Engineer: The target is the protein component of ribonuclease P from Bacillota: MKQYESLKKSGDFSLVYHQGQSKANRQLVMYIRENGLGKNRLGISVSKKIGNSVVRHRLTRVIREVYRLNKEELIQGLDIVVIARGGAKGKGYEDLKGSFFHLAGLHKIVKK
The starting binder is a nanobody: EVQLVESGGGLVQAGGSLRLSCVASGIGASLDYMAWYRQPPGNERDWVATIANDRLYYADSVKGRFTVSRDNAKNTLYLQMNSLEPEDTATYYCWDLEQFIWGQGTLVTVSS

The predicted pose of the binder on its target:
């Protein structure tokens, strides 16, 4: 199992939101920004409209697991913020993996 | 489809205050992931502030003077602008980070 680095600082989220590139589908929004670090960092935000804290924490864990298990498929050097939208409610690992990699493909950040 | 309409702009003397409103409407409208931008005359659109779930981010140039808030019952995002300076003169836009929709803007002119 591979470790992953999370995006933790408030300023880093802000930079990704206002300087990054964005794509969306019905389940997720993905923001990306080059970071100059030679490694990827992930932030996850789950929309309050999806449900209570139990529902939101479950979605966070599933998306984190999708990333952790598949992050070697991505090119390096990116700060990535994923927003879980209403369409993500009730979705499991395979559905969210498909959604995540659909957006990664649109961003052209999947390794060839 | 989501629509955003800004209002509350006008002419104000330096040192004064204004409160801008951005009303979100349409199916899927939400205030969870919103931002304010401004475009000074003859210049590029600049980031002002972001609200992402419960987190608030401000550009350094407005920090301490501007405050973002929202009223979910009215689907309205606010920008309270205090201690206005002539450099704050711009057309102010709200932006939906989830739907990728701009409002049409409201003009703020700060006279010396």
């Amino acid at each position: 199992m591979k470790q992953y680095e999370s995006l933790k600082k408030s300023g880093d989220f802000s930079l990704v939101y206002h300087q990054g590139q964005s794509k969306a589908n019905r389940q997720l929004v993905m923001y990306i920004r080059e970071n100059g670090l030679g490694k990827n960092r992930l932030g996850i935000s789950v929309s309050k409209k999806i449900g209570n804290s139990v529902v939101r924490h479950r979605l966070t864990r599933v998306i984190r697991e999708v990333y952790r298990l598949n992050k070697e498929e991505l090119i390096q050097g990116l700060d990535i913020v994923v927003i879980a939208r209403g369409g993500a409610k009730g979705k499991g690992y395979e559905d969210l993996k498909g959604s995540f990699f659909h957006l990664a493909g649109l961003h052209k950040i999947v390794k060839k | 489809e989501v629509q955003l309409v800004e209002s509350g702009g006008g002419l104000v003397q330096a040192g004064g205050s204004l409160r801008l409103s951005c009303v979100a409407s349409g199916i899927g409208a939400s205030l969870d992931y919103m931002a304010w931008y401004r475009q000074p005359p003859g210049n590029e659109r600049d980031w002002v502030a972001t609200i992402a779930n419960d987190r608030l981010y401000y550009a350094d140039s407005v920090k301490g003077r501007f405050t973002v808030s929202r009223d979910n019952a009215k689907n309205t995002l606010y920008l309270q602008m205090n201690s206005l300076e002539p450099e704050d003169t711009a057309t102010y836009y709200c932006w939906d980070l989830e739907q990728f929709i701009w409002g049409q803007g409201t003009l703020v002119t700060v006279s010396s």
How does it sit?

Analyst: Every structure and effect here is computed, not measured. Numbering is sequential along each chain, with no antibody scheme. In CDR1, D32 and Y33 hydrogen-bond to target S47 and S45 respectively. In CDR2, N53 bonds to the same stretch, D54 forms a salt bridge with target K48, and A52 and Y57 lie against the target helix carrying Y17. Framework W47 rests on target H18. In CDR3, L97 meets target Y17 and Y31, E98 pairs with target K49 and R85, and F100 covers target strand residues S22, K23, A24 and V29.

Engineer: Before I order Y33N/N53W/Q99D, is it predicted to hurt binding?

Analyst: Yes, predicted binding suffers badly. Y33 and N53 both bond to target S45 beforehand, while Q99 grazes target R85. The variant has no reliable placement, so its contacts are unknown and no single substitution can be blamed.

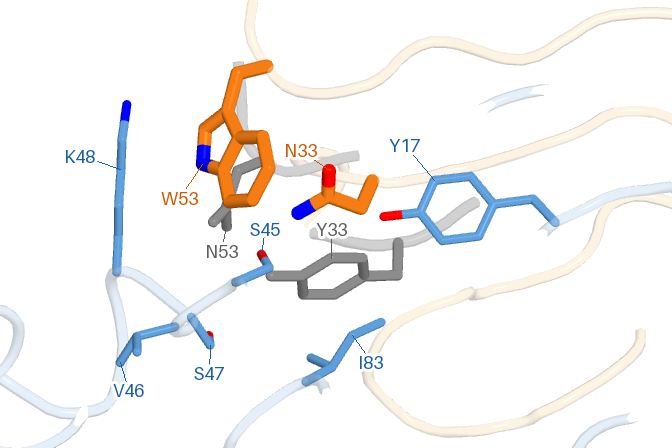
N53W and Y33N, with old side chains gray and new ones orange, near target S45, S47, K48 and I83 in blue. Throughout, dashed lines are the polar contacts of just the one model drawn; the text goes by what most predictions agree on, which may be fewer bonds.

Engineer: N53F alone: good idea or bad?

Analyst: Bad idea; predicted binding drops. Asparagine hydrogen-bonds to target S45 and the backbone of V46 and K48. Phenylalanine only leans on K48, and its rigid ring probably fits too poorly to repay the lost bonds.

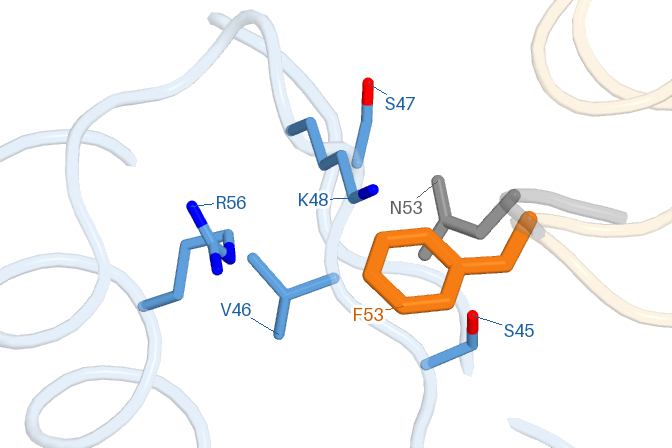
N53F beside target S45, V46 and K48.

Engineer: Is modelled binding lower or higher after Y33E/T50Y/L97M?

Analyst: Much lower in the prediction. The step replaces Y33, which packs against target S45, S47 and I83, along with T50 and L97 near target Y17. Disturbing two contact patches at once may be the cause, but no dependable pose emerges to show it.

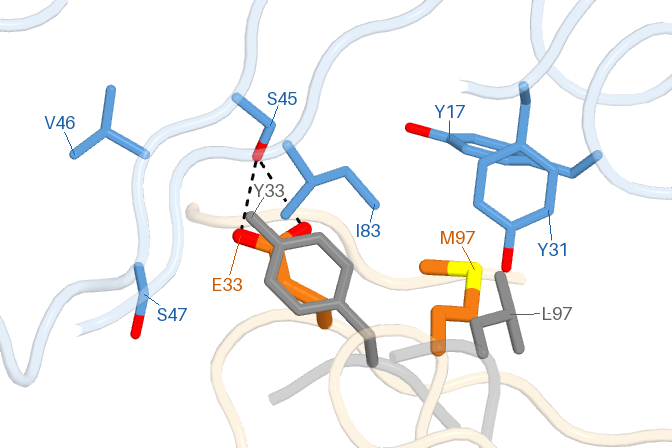
Y33E and L97M with target Y17, Y31, S45 and I83.

Engineer: If S30D/N53L/Q99N were built, would it beat the incumbent, our best design so far?

Analyst: Most likely, yes, and it becomes the incumbent. S30 only brushes target K49, whereas D30 forms a salt bridge with it. N99 turns a faint touch on target R85 into a hydrogen bond. L53 gives up asparagine's bonds and skims target S45 through K48. The new contacts with basic residues plausibly outweigh that loss, though the three substitutions aren't separated.

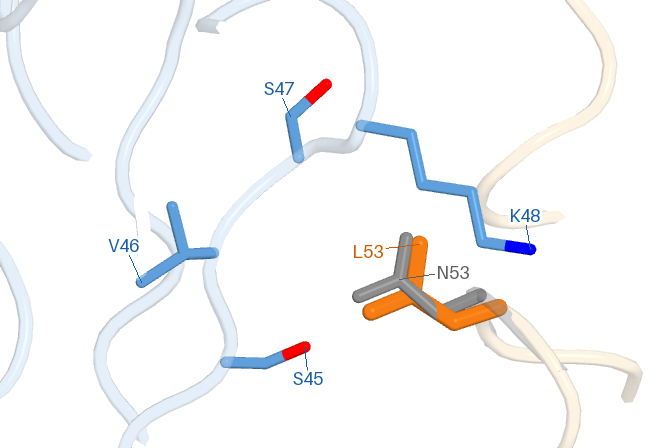
N53L alongside target S45 through K48.

Engineer: Is the L97F variant expected to be a stronger binder?

Analyst: No, it's predicted to be far weaker. Phenylalanine keeps leucine's contacts with target Y17 and Y31 and adds I83. Elsewhere, binder G28 and Y33 gain hydrogen bonds, but E98 loses its salt bridge to target R85 and F100 leaves target K23. The larger ring may push CDR3 out of position.

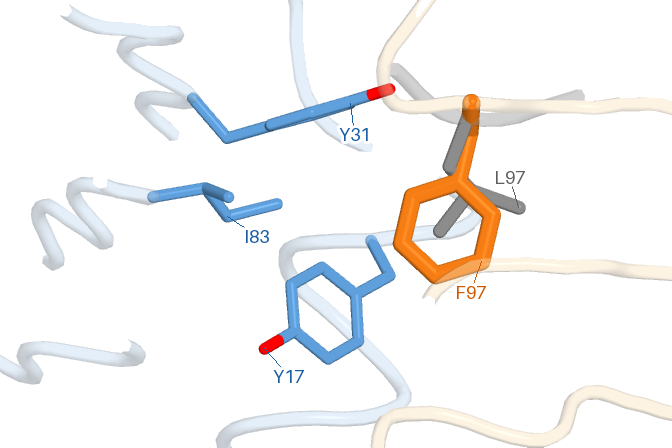
L97F among target Y17, Y31 and I83.

Engineer: Before L97I goes on the order sheet, should I expect it to hurt?

Analyst: Yes, computed binding suffers. Isoleucine keeps the backbone hydrogen bond and packing with target Y31, but both it and binder Y57 lose target Y17. It is about as hydrophobic as leucine, so shape seems to matter here.

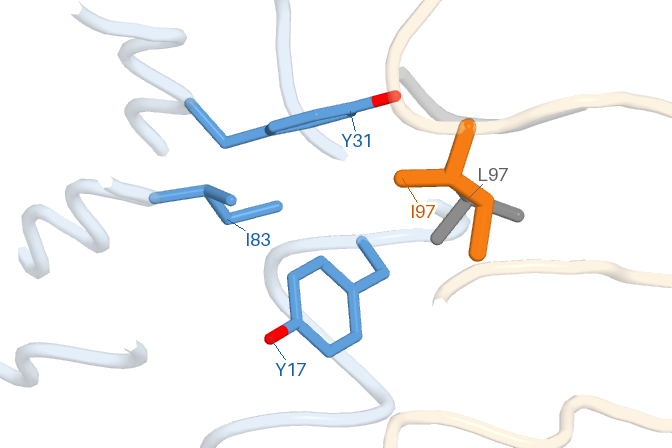
L97I with target Y17, Y31 and I83.

Engineer: D30N/Y33R/Y57K: good idea or bad?

Analyst: Bad idea; predicted affinity falls sharply. N30 loses the salt bridge to target K49, R33 stays on target S45 but leaves I83, and K57 retains only S14 of the target helix that tyrosine covers. Binder D54 also loses its bridge to target K48. Adding positive charge against this basic surface probably contributes.

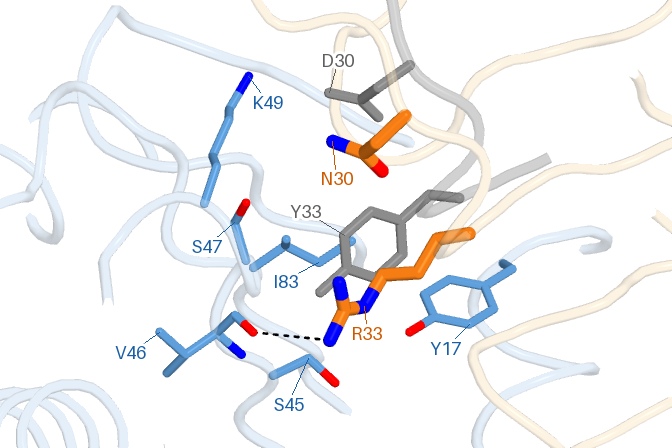
Y33R and D30N near target S45, V46, K49 and I83.

Engineer: Is computed binding lower or higher after Y57F?

Analyst: Neither; the prediction is essentially the same. Either ring lies against target S10, F13, S14 and Y17, which suggests the hydroxyl adds little here. The incumbent keeps Y57.

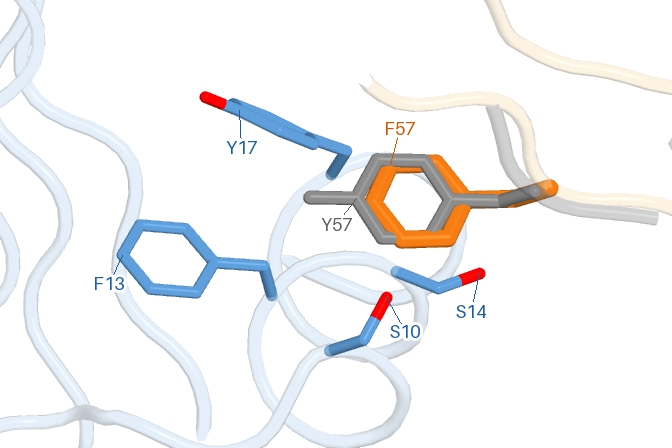
Y57F against target S10, F13, S14 and Y17.

Engineer: Would D30Q/D32S/N99W, once built, beat the incumbent?

Analyst: Probably not; it's predicted to fall far short. Q30 touches target K49 without a salt bridge, S32 loses the hydrogen bond to target S47, and W99 loses the one to target R85. Each substitution removes a polar interaction, so the cost may be shared.

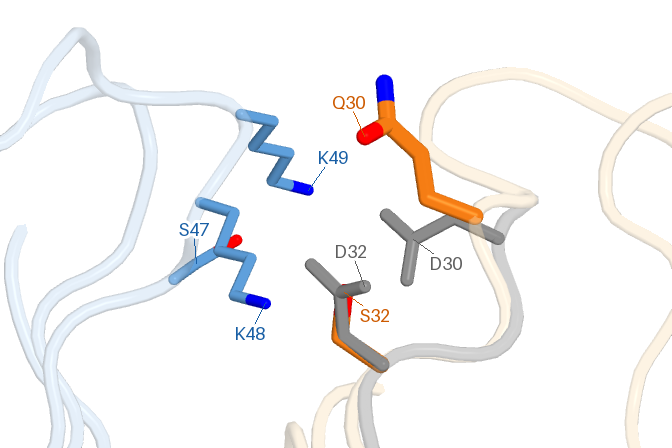
D32S and D30Q beside target S47, K48 and K49.

Engineer: Does F100R make a stronger binder in the predictions?

Analyst: No, it's expected to bind about as well. Arginine trades phenylalanine's broad cover of target S22, K23, A24 and V29 for packing and hydrogen bonds at S22 alone. The exchange appears even, and the incumbent stays.

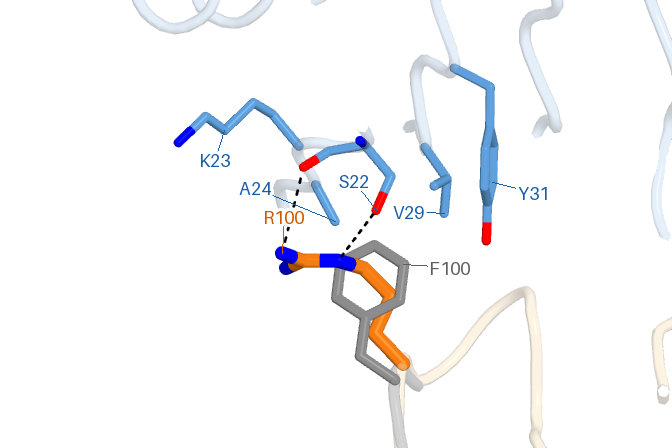
F100R by target S22, K23, A24 and V29.

Engineer: Before I order F100L, is it likely to hurt binding?

Analyst: No, it's predicted to help, and it joins the incumbent. Leucine holds target S22, K23 and A24 while letting go of V29. Binder G28, Y33 and Y57 gain hydrogen bonds to target K49, V46 and S10 respectively, although Y57 leaves target Y17 and E98 loses its bridge to target R85. The smaller side chain may let the loops settle differently.

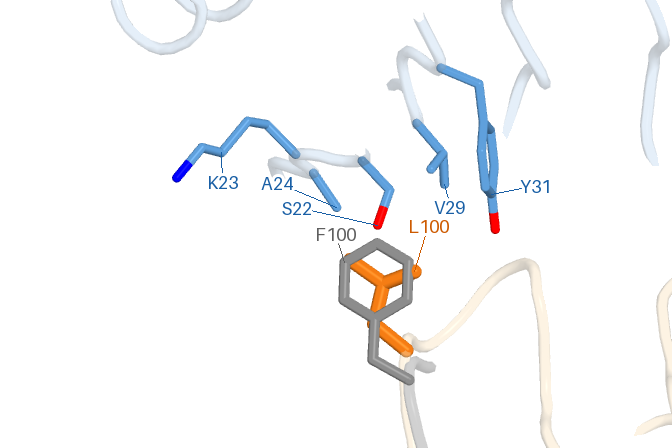
F100L by target S22, K23, A24 and V29.

Engineer: What about L53F/Y57A/L97F, good idea or bad?

Analyst: Bad idea; modelled binding drops steeply. In the incumbent, L53 rests on target K48, Y57 on target S10 and S14, and L97 on target Y17 and Y31. The variant's pose is too uncertain to read. Each phenylalanine is unfavorable alone in an earlier step, and removing the ring at 57 may add to that.

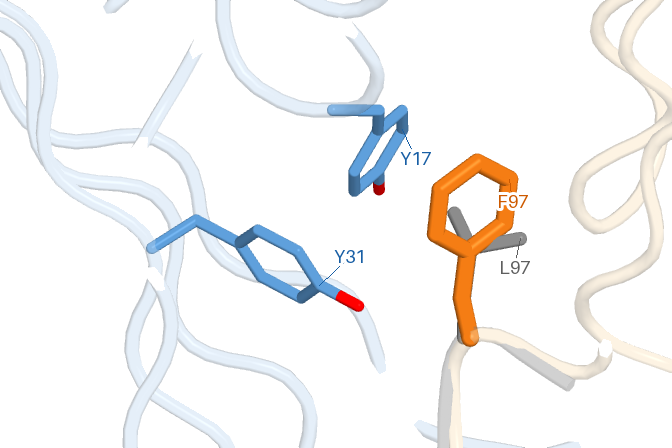
L97F with target Y17 and Y31.

Engineer: Does Y33S leave predicted binding lower or higher?

Analyst: Far lower, as modelled. Tyrosine bonds to target S45 and the V46 backbone and packs against S45, S47 and I83. Serine makes no lasting contact. It has a hydroxyl too, but is presumably too short to reach the target's strands.

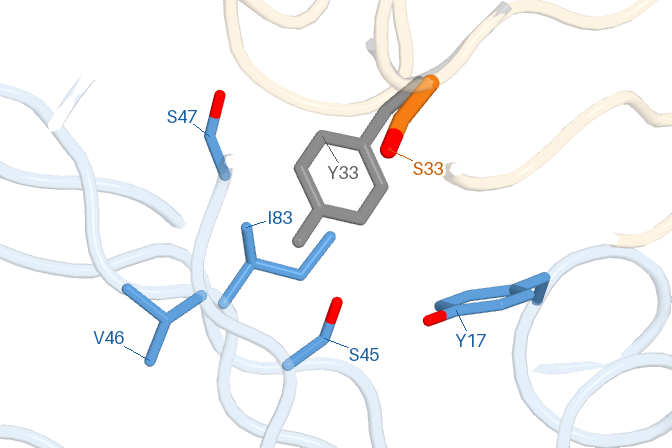
Y33S near target S45, V46, S47 and I83.

Engineer: Assuming G28S/D32N/R55K were built, would it beat the incumbent?

Analyst: Probably not; they're predicted to be even, so the incumbent stays. S28 loses a backbone hydrogen bond to target K49, N32 touches target S47 without aspartate's bonds to S47 and K48, and K55 gives up faint contact with target S10 and F13. The contacts don't explain why these losses cost so little.

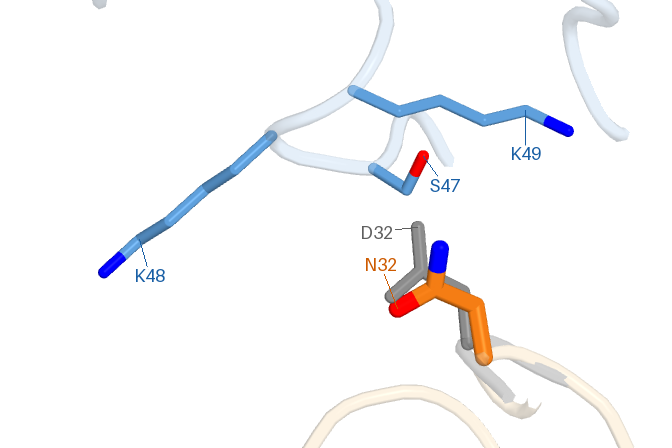
D32N beside target S47, K48 and K49.

Engineer: Is L97N modelled as a stronger binder?

Analyst: No, it's modelled as much weaker. Asparagine keeps the backbone bond to target Y31 and even adds another hydrogen bond there, but loses target Y17. A polar amide seems a poor replacement for leucine against two aromatic rings.

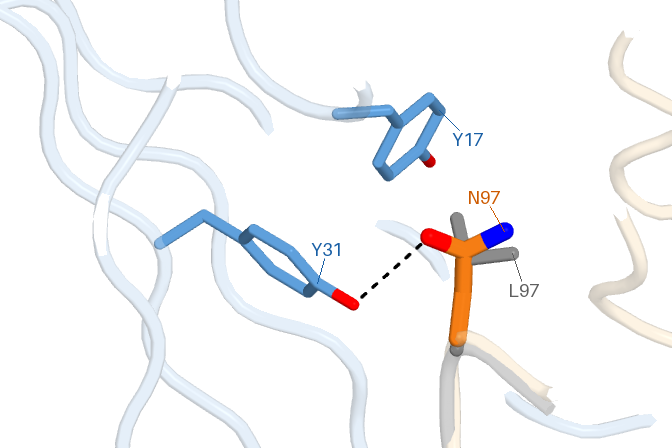
L97N with target Y17 and Y31.

Engineer: Before I add D30S/L53N/L56T to the order, is it expected to hurt?

Analyst: Yes, predicted binding suffers. S30 gives up the salt bridge to target K49, while N53 regains bonds to target S45 and V46. Binder position 56 has no stable contact either way. This hints that the bridge outweighs those bonds, though the step doesn't isolate it.

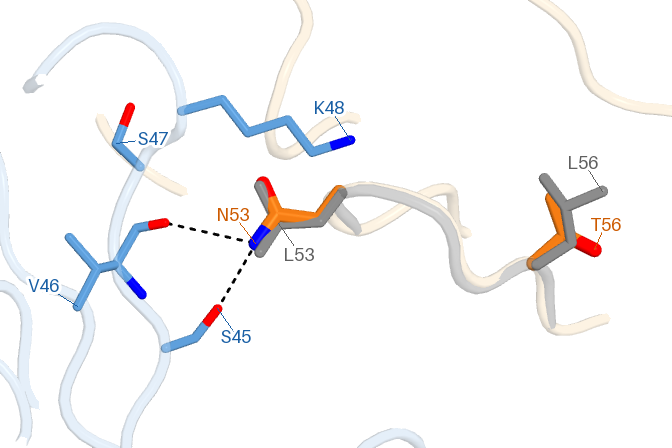
L53N and L56T, shown with target S45 through K48.

Engineer: L100T: good idea or bad?

Analyst: Bad idea; computed binding drops. Leucine sits against target S22, K23 and A24, whereas threonine merely grazes the patch. It is probably too short to cover that strand.

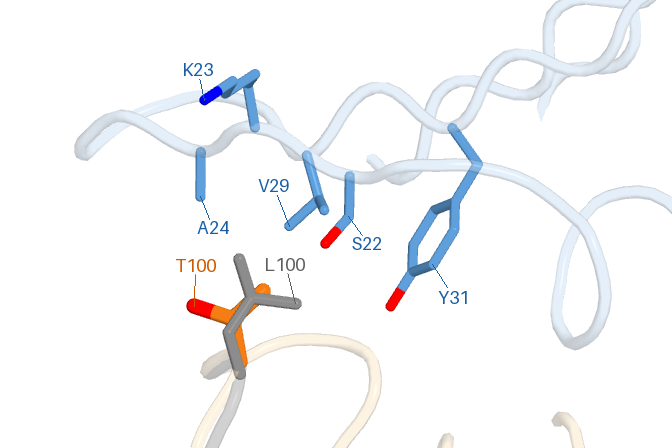
L100T by target S22, K23, A24 and V29.

Engineer: Is expected binding lower or higher after Y33H?

Analyst: Higher in the prediction, so H33 enters the incumbent. Histidine keeps the hydrogen bond to target S45 and the packing against S45 and I83, while dropping V46 and S47. Binder E98 now reaches target I83, and framework R70 no longer sits near the like charge of target K48, though binder A52 and Y57 each lose a helix contact. A smaller polar ring may do tyrosine's main job with an easier fit.

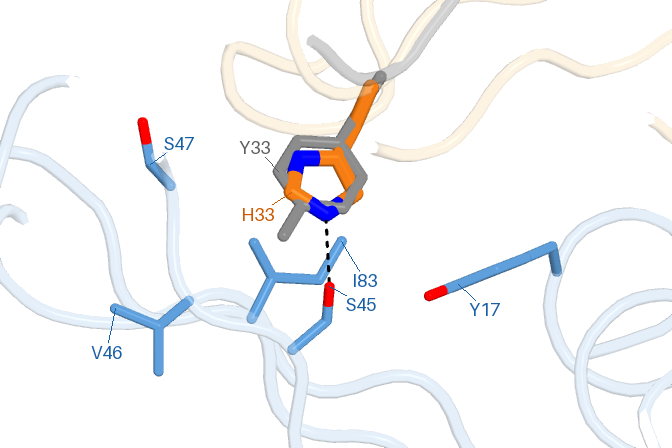
Y33H near target S45, V46, S47 and I83.

Engineer: Is the N99E variant predicted to bind more strongly?

Analyst: No, it's predicted to bind about as well, and N99 stays. The hydrogen bond to target R85 becomes a salt bridge, and binder L100 picks up target V29. The cost of stripping water from the charge may cancel the gain.

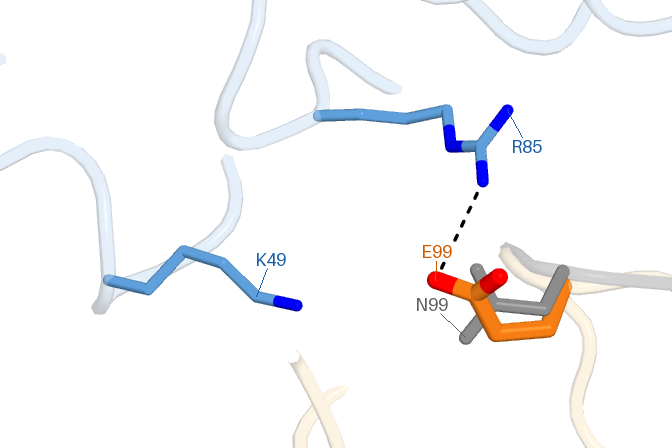
N99E with target K49 and R85.

Engineer: Which design comes out best overall?

Analyst: The one carrying S30D/Y33H/N53L/Q99N/F100L, predicted to bind far better than the start: EVQLVESGGGLVQAGGSLRLSCVASGIGADLDHMAWYRQPPGNERDWVATIALDRLYYADSVKGRFTVSRDNAKNTLYLQMNSLEPEDTATYYCWDLENLIWGQGTLVTVSS

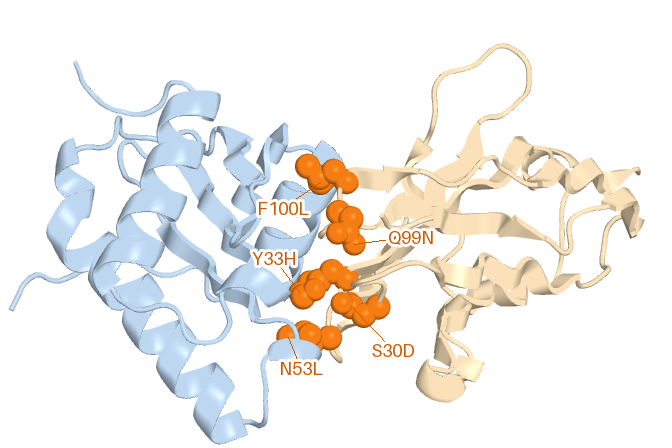
The final complex, with the target pale blue, the binder pale orange and side chains that differ from the start as orange spheres.

Engineer: So what does this target want from a binder?

Analyst: The predictions favor closely fitted side chains at three binder positions. At 33, they favor a ring that bonds to target S45 and reaches I83, with histidine ahead of tyrosine. At 97, leucine against target Y17 and Y31 beats phenylalanine, isoleucine and asparagine. At 100, leucine along target S22 to A24 does best, while phenylalanine and arginine are about equal to each other.

Around these, they favor acidic or polar partners for the target's basic residues: binder D30 for K49, binder D54 for K48, and asparagine or glutamate at binder 99 for R85. Support for D30 and L53 comes only from combined steps, and D54 is never varied. At binder 57, either tyrosine or phenylalanine serves against the target helix.

The predictions argue against shrinking 33 to serine or 100 to threonine, putting phenylalanine at 53 or 97, and removing several polar contacts in a step that also breaks the bridge to target K49. Extra contacts alone are a poor guide here, since fit appears to count for more.